A phenylalanine sat among leucines and isoleucines, on a surface where helices met strands and lysines supplied positive charge. That was our site, and the target was a DNA-directed RNA polymerase RBP11-like dimerisation domain-containing protein.

The target's sequence: MEIIEQTIEGTDLKIVVDSNEESLFSLLKAYMEPMADVEVVGHYKPHHLVDKTEFFLKVKKGDALKVFKKALATIKKDLASKKVK

We began with this 92-residue minibinder: SEELEEQVEKLEEVKDGDDEKVAKTVKKTAKVVEKIVEEKGEDKLSDKEIIKIEFFLLLSALIIFYIQNGEKDSEVIRNLISMFIDLLKSIL

Predicted structure:
Amino acid sequence: MEIIEQTIEGTDLKIVVDSNEESLFSLLKAYMEPMADVEVVGHYKPHHLVDKTEFFLKVKKGDALKVFKKALATIKKDLASKKVK
Amino acid sequence: SEELEEQVEKLEEVKDGDDEKVAKTVKKTAKVVEKIVEEKGEDKLSDKEIIKIEFFLLLSALIIFYIQNGEKDSEVIRNLISMFIDLLKSIL
């Protein structure tokens, strides 16, 4: 998996990877979606026949990157304690 | 960095081998990356570099988690290791 596109613009974050990583991005969505600061989060395939996945995060206020980092820190903590959703 | 190149070589040697060896090497590699980030200072990294590092560390935690919980689907672990190596090379 390589990250082939990154767009970080304040409240908006988009990542495009060159593989079909549904499980990874479903995990991210599961942790980010219930966060109070998150307006929308999701992932989809831009083209059905192309091995690419797009992940997007929009936060209500502030910095999408900070919310992204916080979510990943929580996932890492839960993995270390074996409490993953 | 020379430390990261050594870890890439070790990962390539162990990736098809013993789960315990893989987990040990992944832990050491993650610690090397964390040390480099701490010494440089997070405020000196671009947002794009921060995202790569965050995914890399997440993959390390996933690999360790699956090995420790006795996951035997070799395809899942191999895919995670492949992604881990790809991200590590991208950080180099």

The binder's third helix lay across that phenylalanine, target Phe68, while its fourth met the target's N-terminus. Everything I say about binding rests on assessments of predicted interfaces, so structures and outcomes alike were computed, not measured. Each mutant was made from, and compared with, the best design so far, which I'll call the baseline.

## K48E

Binder Lys48 lay against target Gln6 and hydrogen-bonded to its backbone. Applied to this binder, K48E was predicted to be neutral for binding, and it was not kept. The glutamate lost the hydrogen bond but touched target Gln6 and Ile8, suggesting that the bond mattered little.

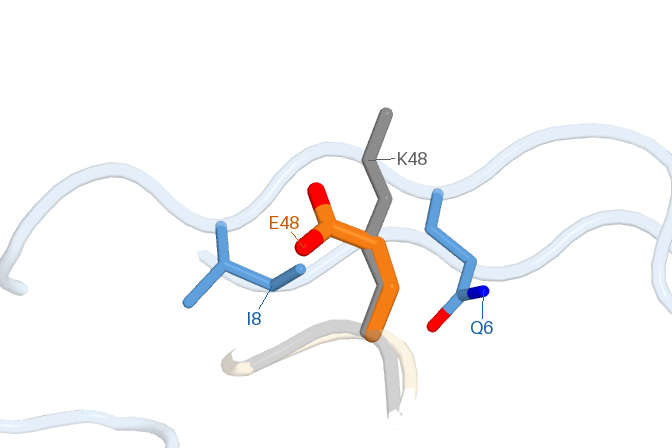
K48E, with the old side chain in gray, the new in orange, and target Gln6 and Ile8 in blue. Only one of the repeated predictions is pictured each time, with dashes for its possible hydrogen bonds; the discussion ignores those that don't recur across predictions.

## D47W, I50E and E54V

Binder Asp47 touched target Ile8 and Leu65, Ile50 touched target Leu65 and Lys69, and Glu54 met that same lysine. Predicted binding by the triple mutant trailed the baseline badly. It could not be placed reliably on the target, so I can't blame any one substitution.

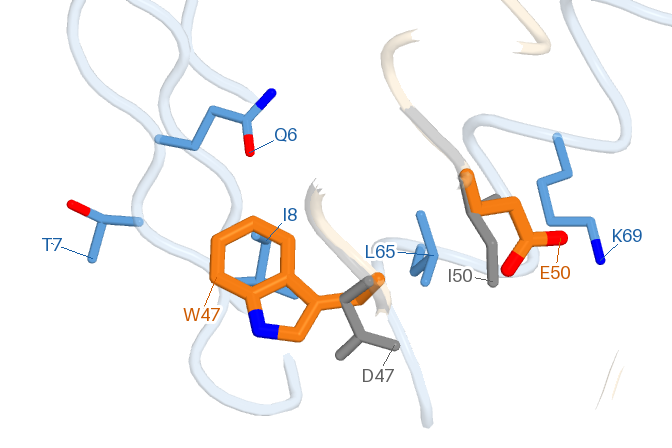
D47W and I50E, laid onto the earlier pose near target Ile8, Leu65 and Lys69.

## L58A and L62V

Binder Leu58 rested on target Leu72 and Ile75, and Leu62 on target Leu79. With both shortened, the baseline was expected to remain much the better binder. Val62 still reached target Leu79, but Ala58 only grazed target Leu72 and Lys76, so lost hydrophobic packing was a plausible cause.

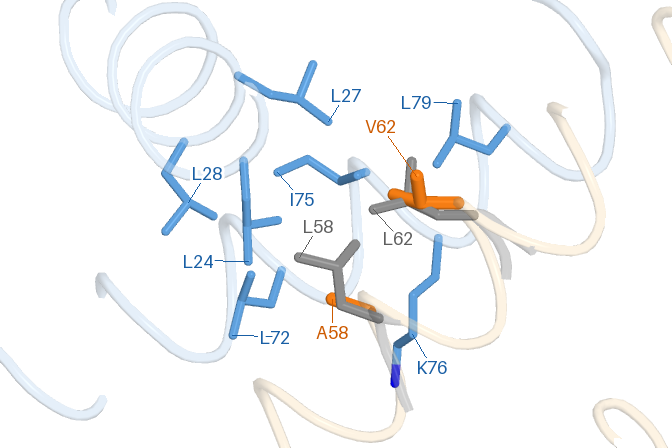
L58A and L62V, with target Leu72, Ile75 and Leu79.

## Q68R

Binder Gln68 just brushed target Lys82. Q68R was likely a wash for predicted binding, and was left behind. The arginine hydrogen-bonded to the backbone of target Ala80, but its positive charge came near target Lys82, perhaps cancelling the gain.

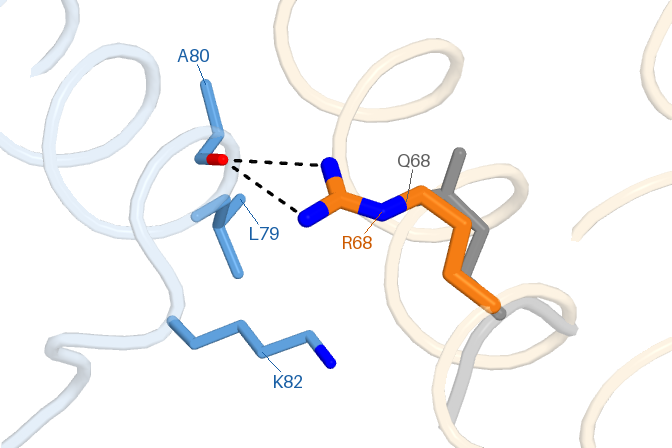
Q68R beside target Leu79, Ala80 and Lys82.

## I50Y

Binder Ile50, remember, bridged target Leu65 and Lys69. On its own, I50Y was predicted to be severely detrimental to binding. Tyrosine kept only the lysine contact, while binder Glu54 lost its packing with target Lys69, and Leu58 with target Leu72. The ring probably fitted poorly and unsettled the helix's seating.

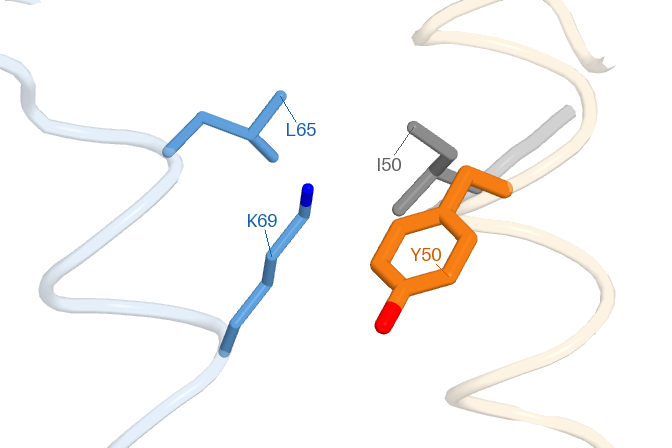
I50Y with target Leu65 and Lys69.

## K48G

This substitution removed the binder side chain that lay against target Gln6. Modelled binding by K48G resembled that of the baseline, which stayed in place. Glycine hardly reached that glutamine, again suggesting that the lysine was dispensable.

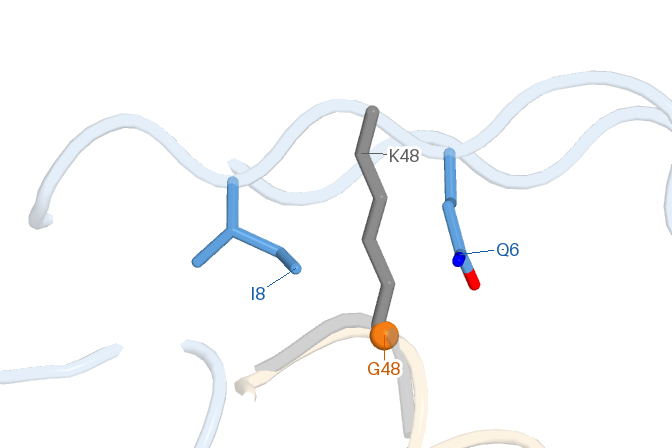
K48G near target Gln6 and Ile8.

## L62A, N69L and M83F

Binder Leu62 touched target Leu79, Asn69 touched target Lys82, and Met83 lay on target Met1 and Glu21. If these substitutions went ahead, the prediction said, the baseline would bind far better. Ala62 nearly lost its partner, Leu69 had no lasting contact, and Phe83 traded target Glu21 for Leu24. Thinner packing toward the third helix's end may have contributed.

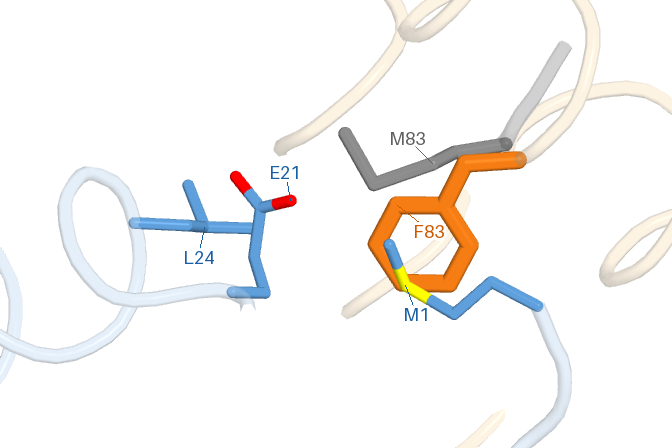
M83F with target Met1, Glu21 and Leu24.

## I50V, F55W and N69L

Binder Phe55 nestled among target Ile3, Ile15, Leu24, Phe25, Leu28 and Phe68. Ile50 touched target Leu65 and Lys69, and Asn69 target Lys82. This mutant was likely a large setback for computed binding. Val50 lost target Leu65, Leu69 disengaged, and Trp55 exchanged target Ile15 for Met1. Tryptophan may have been too bulky, though the other losses could also explain it.

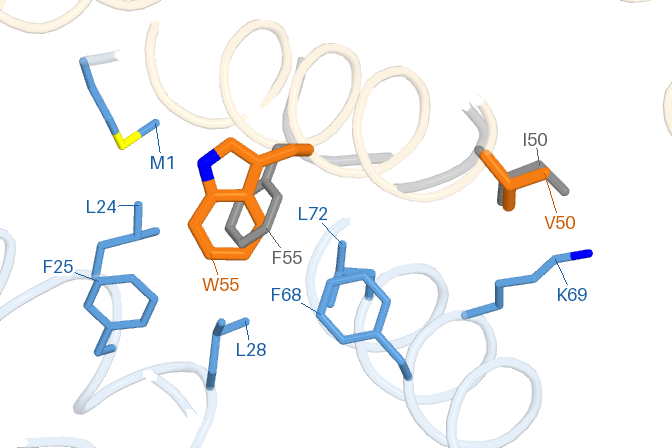
F55W and I50V, with target Phe25, Leu28, Phe68 and Lys69.

## L57M, L58S and M83R

Binder Leu57 skimmed target Lys76, Leu58 sat on target Leu72 and Ile75, and Met83 on target Met1 and Glu21. Together, the substitutions were predicted to be highly detrimental to binding. Met57 reached target Leu72, Ser58 met target Leu28, and Arg83 formed a salt bridge with target Glu21. But binder Leu62 and Phe65 both left target Leu79. New charge pairing apparently could not replace hydrophobic packing.

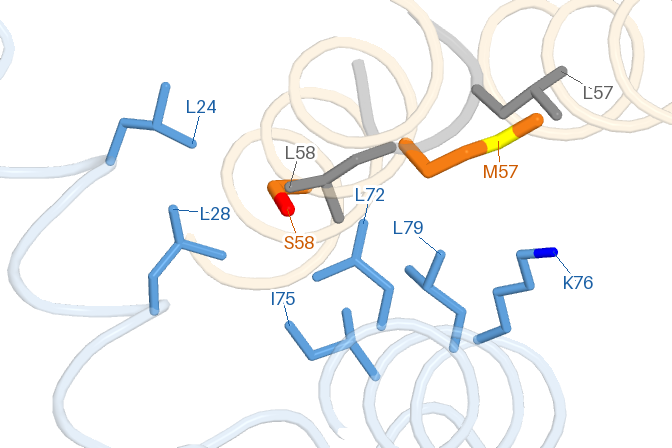
L58S and L57M, with target Leu28, Leu72, Ile75 and Lys76.

## K48M and F55Q

Binder Lys48 contacted target Gln6, and Phe55 occupied the pocket by target Phe68. This mutant's predicted binding fell far behind the baseline's, and no trustworthy arrangement emerged. Since position 48 had tolerated other changes, I suspected the polar glutamine, which would be costly to bury in an oily pocket.

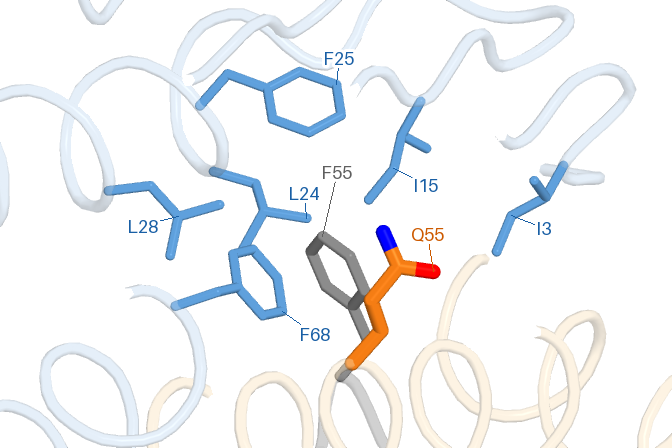
F55Q with target Ile15, Phe25, Leu28 and Phe68.

## V8L

Binder Val8, in the first helix, had no consistent contact with the target. With V8L in place, the baseline, still our starting design, was expected to be outperformed, so this mutant replaced it. Leucine made no steady contact either, leaving the gain unexplained by the interface; perhaps it improved the binder's own packing.

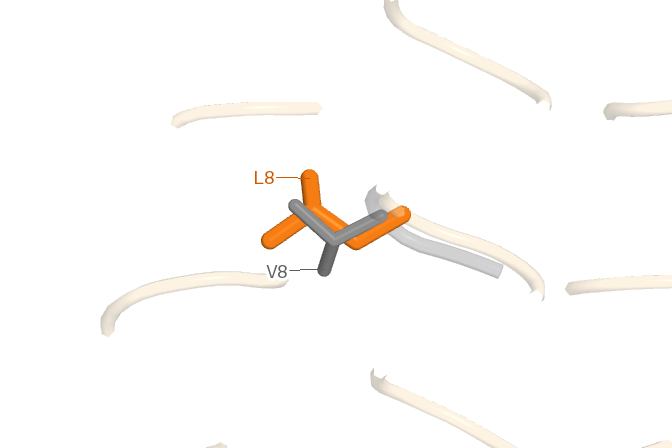
V8L, with no target residue close enough to draw.

## L62Y and F65G

Binder Leu62 and Phe65 shared target Leu79, and Phe65 also reached target Lys82 and Val84. The pair was likely a setback for predicted binding. Tyr62 added target Leu24 and Leu27, but Gly65 held nothing. Losing the ring, or putting flexible glycine in a helix, may have outweighed those additions.

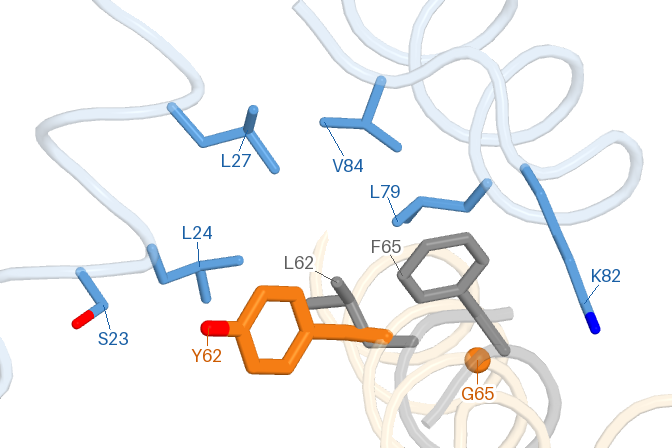
L62Y and F65G, with target Leu24, Leu27, Leu79 and Lys82.

## K52L

Binder Lys52 lightly touched target Ile3 and Gln6. In this binder, K52L was predicted to be detrimental to binding. Leucine retained only a glancing contact with target Ile3, and so small a difference did not really explain the result.

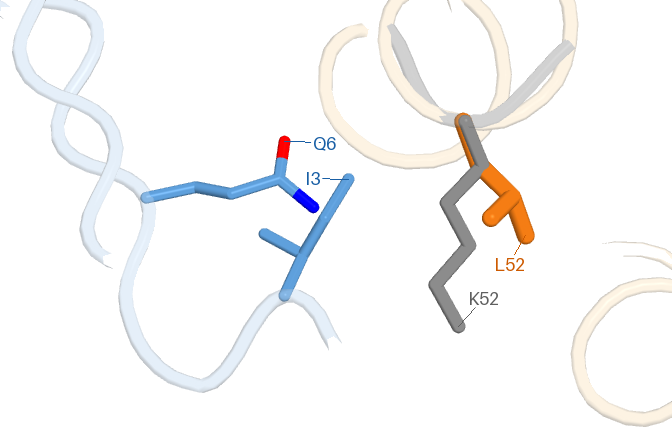
K52L near target Ile3 and Gln6.

## E42N, I50Q and F65M

Binder Glu42, in a loop, formed a salt bridge with target Lys69. Ile50 touched target Leu65 and Lys69, and Phe65 covered target Leu79, Lys82 and Val84. The mutant's computed binding trailed the baseline's. Asn42 gave up the salt bridge, Gln50 swapped its packing for a hydrogen bond to target Lys69, and Met65 kept only target Leu79. Any of these could have hurt.

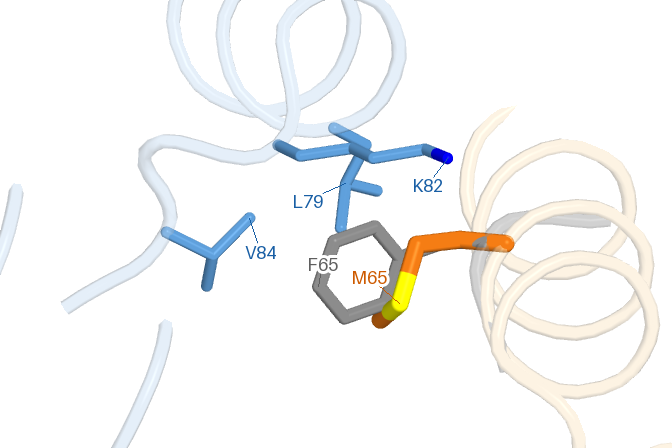
F65M with target Leu79, Lys82 and Val84.

## L57W and Q68I

Binder Leu57 and Gln68 grazed target Lys76 and Lys82, respectively. With both replaced, the baseline was expected to stay the better binder. The new side chains remained just as peripheral, while binder Phe65 lost target Val84, at best a partial explanation.

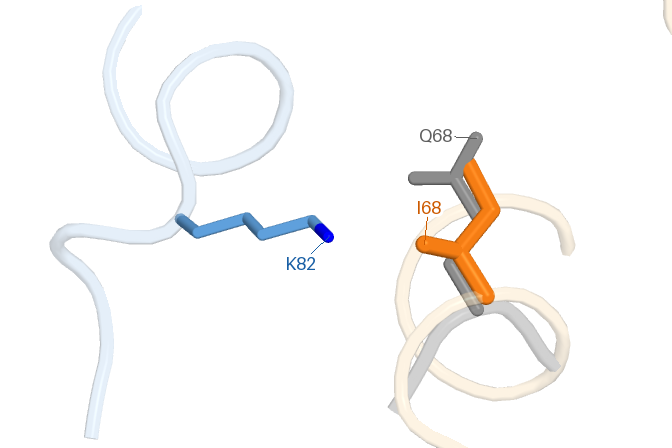
Q68I beside target Lys82.

## I51V, Y66K and N79H

Binder Ile51 touched target Gln6, Ile8, Ile15, Leu65 and Phe68. Tyr66 had no regular target partner, and Asn79 brushed target Glu21. This mutant was likely an improvement in modelled binding, and became the baseline. Val51 kept target Gln6, Ile15 and Phe68, Lys66 stayed off the interface, and His79 hydrogen-bonded to target Glu21. That bond may have helped, but no substitution was tested alone.

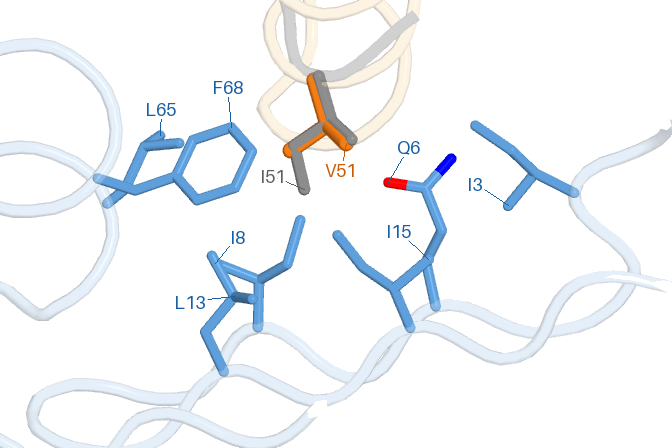
I51V among target Gln6, Ile8, Ile15, Leu65 and Phe68.

## E5K and F55L

Binder Glu5 had no stable target contact, whereas Phe55 filled the hydrophobic pocket around target Phe68. Applied together, E5K and F55L were predicted to be beneficial for binding, and both were kept. Lys5 found no partner, and Leu55 retained only target Phe68. Elsewhere, binder Val51, Leu62 and Met83 gained target Ile8, Leu27 and Leu24, respectively. Perhaps a smaller hydrophobic residue let the helices settle closer, although E5K could have contributed.

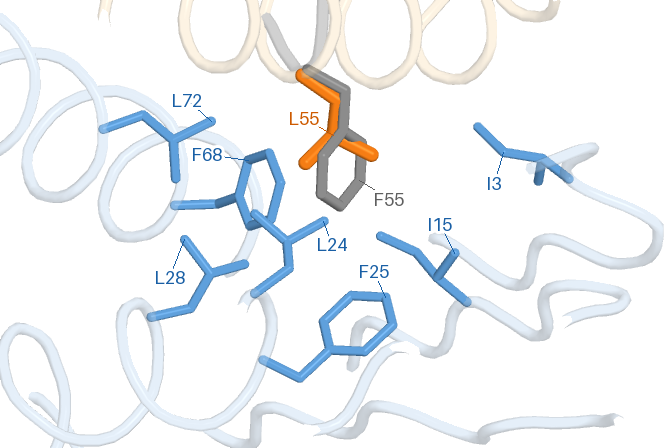
F55L with target Leu24, Phe25, Leu28 and Phe68.

## What the predictions favored

That last mutant was the best overall, with far better predicted binding than the start and a confidently modelled interface. It carried E5K, V8L, I51V, F55L, Y66K and N79H.

Its sequence: SEELKEQLEKLEEVKDGDDEKVAKTVKKTAKVVEKIVEEKGEDKLSDKEIVKIELFLLLSALIIFKIQNGEKDSEVIRHLISMFIDLLKSIL

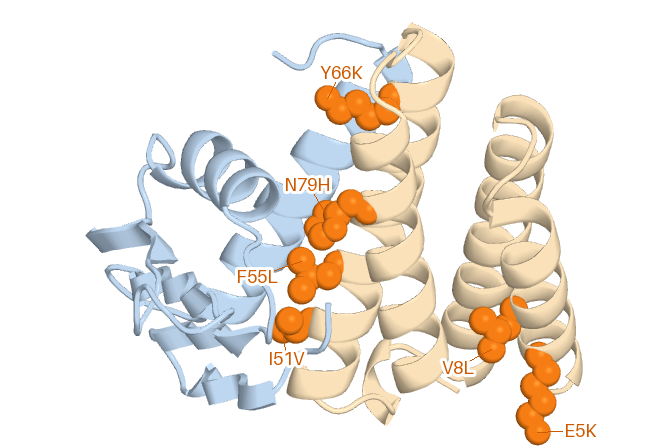
The final complex, with the target in pale blue, the binder in pale orange and the substituted side chains as orange spheres.

So what did this target want? The predictions favored a hydrophobic stripe along the binder's third helix: Ile50 against target Leu65 and Lys69, Val51 and Leu55 against target Phe68, Leu58 against target Leu72 and Ile75, and Ala61, Leu62 and Phe65 around target Leu79. Binder Met83 and Leu87 covered the target's N-terminus.

Around that stripe, the favored design offered polar partners: acidic Glu42 and Glu54 for target Lys69 and Lys76, and hydrogen bonds from His79 to target Glu21 and from Asp86 to the backbone of target Met1. Binder position 48 was forgiving, whereas lysine at 52 and leucine at 8 were preferred for reasons the contacts did not reveal.

The clearest thing to avoid was tyrosine at binder position 50. Less certainly, because they came in combinations, the predictions disfavored other replacements of Ile50, small residues at 58 and 62, tryptophan or glutamine at 55, and removal of the ring at 65. Hydrophobic side chains that fitted seemed to matter more than large ones.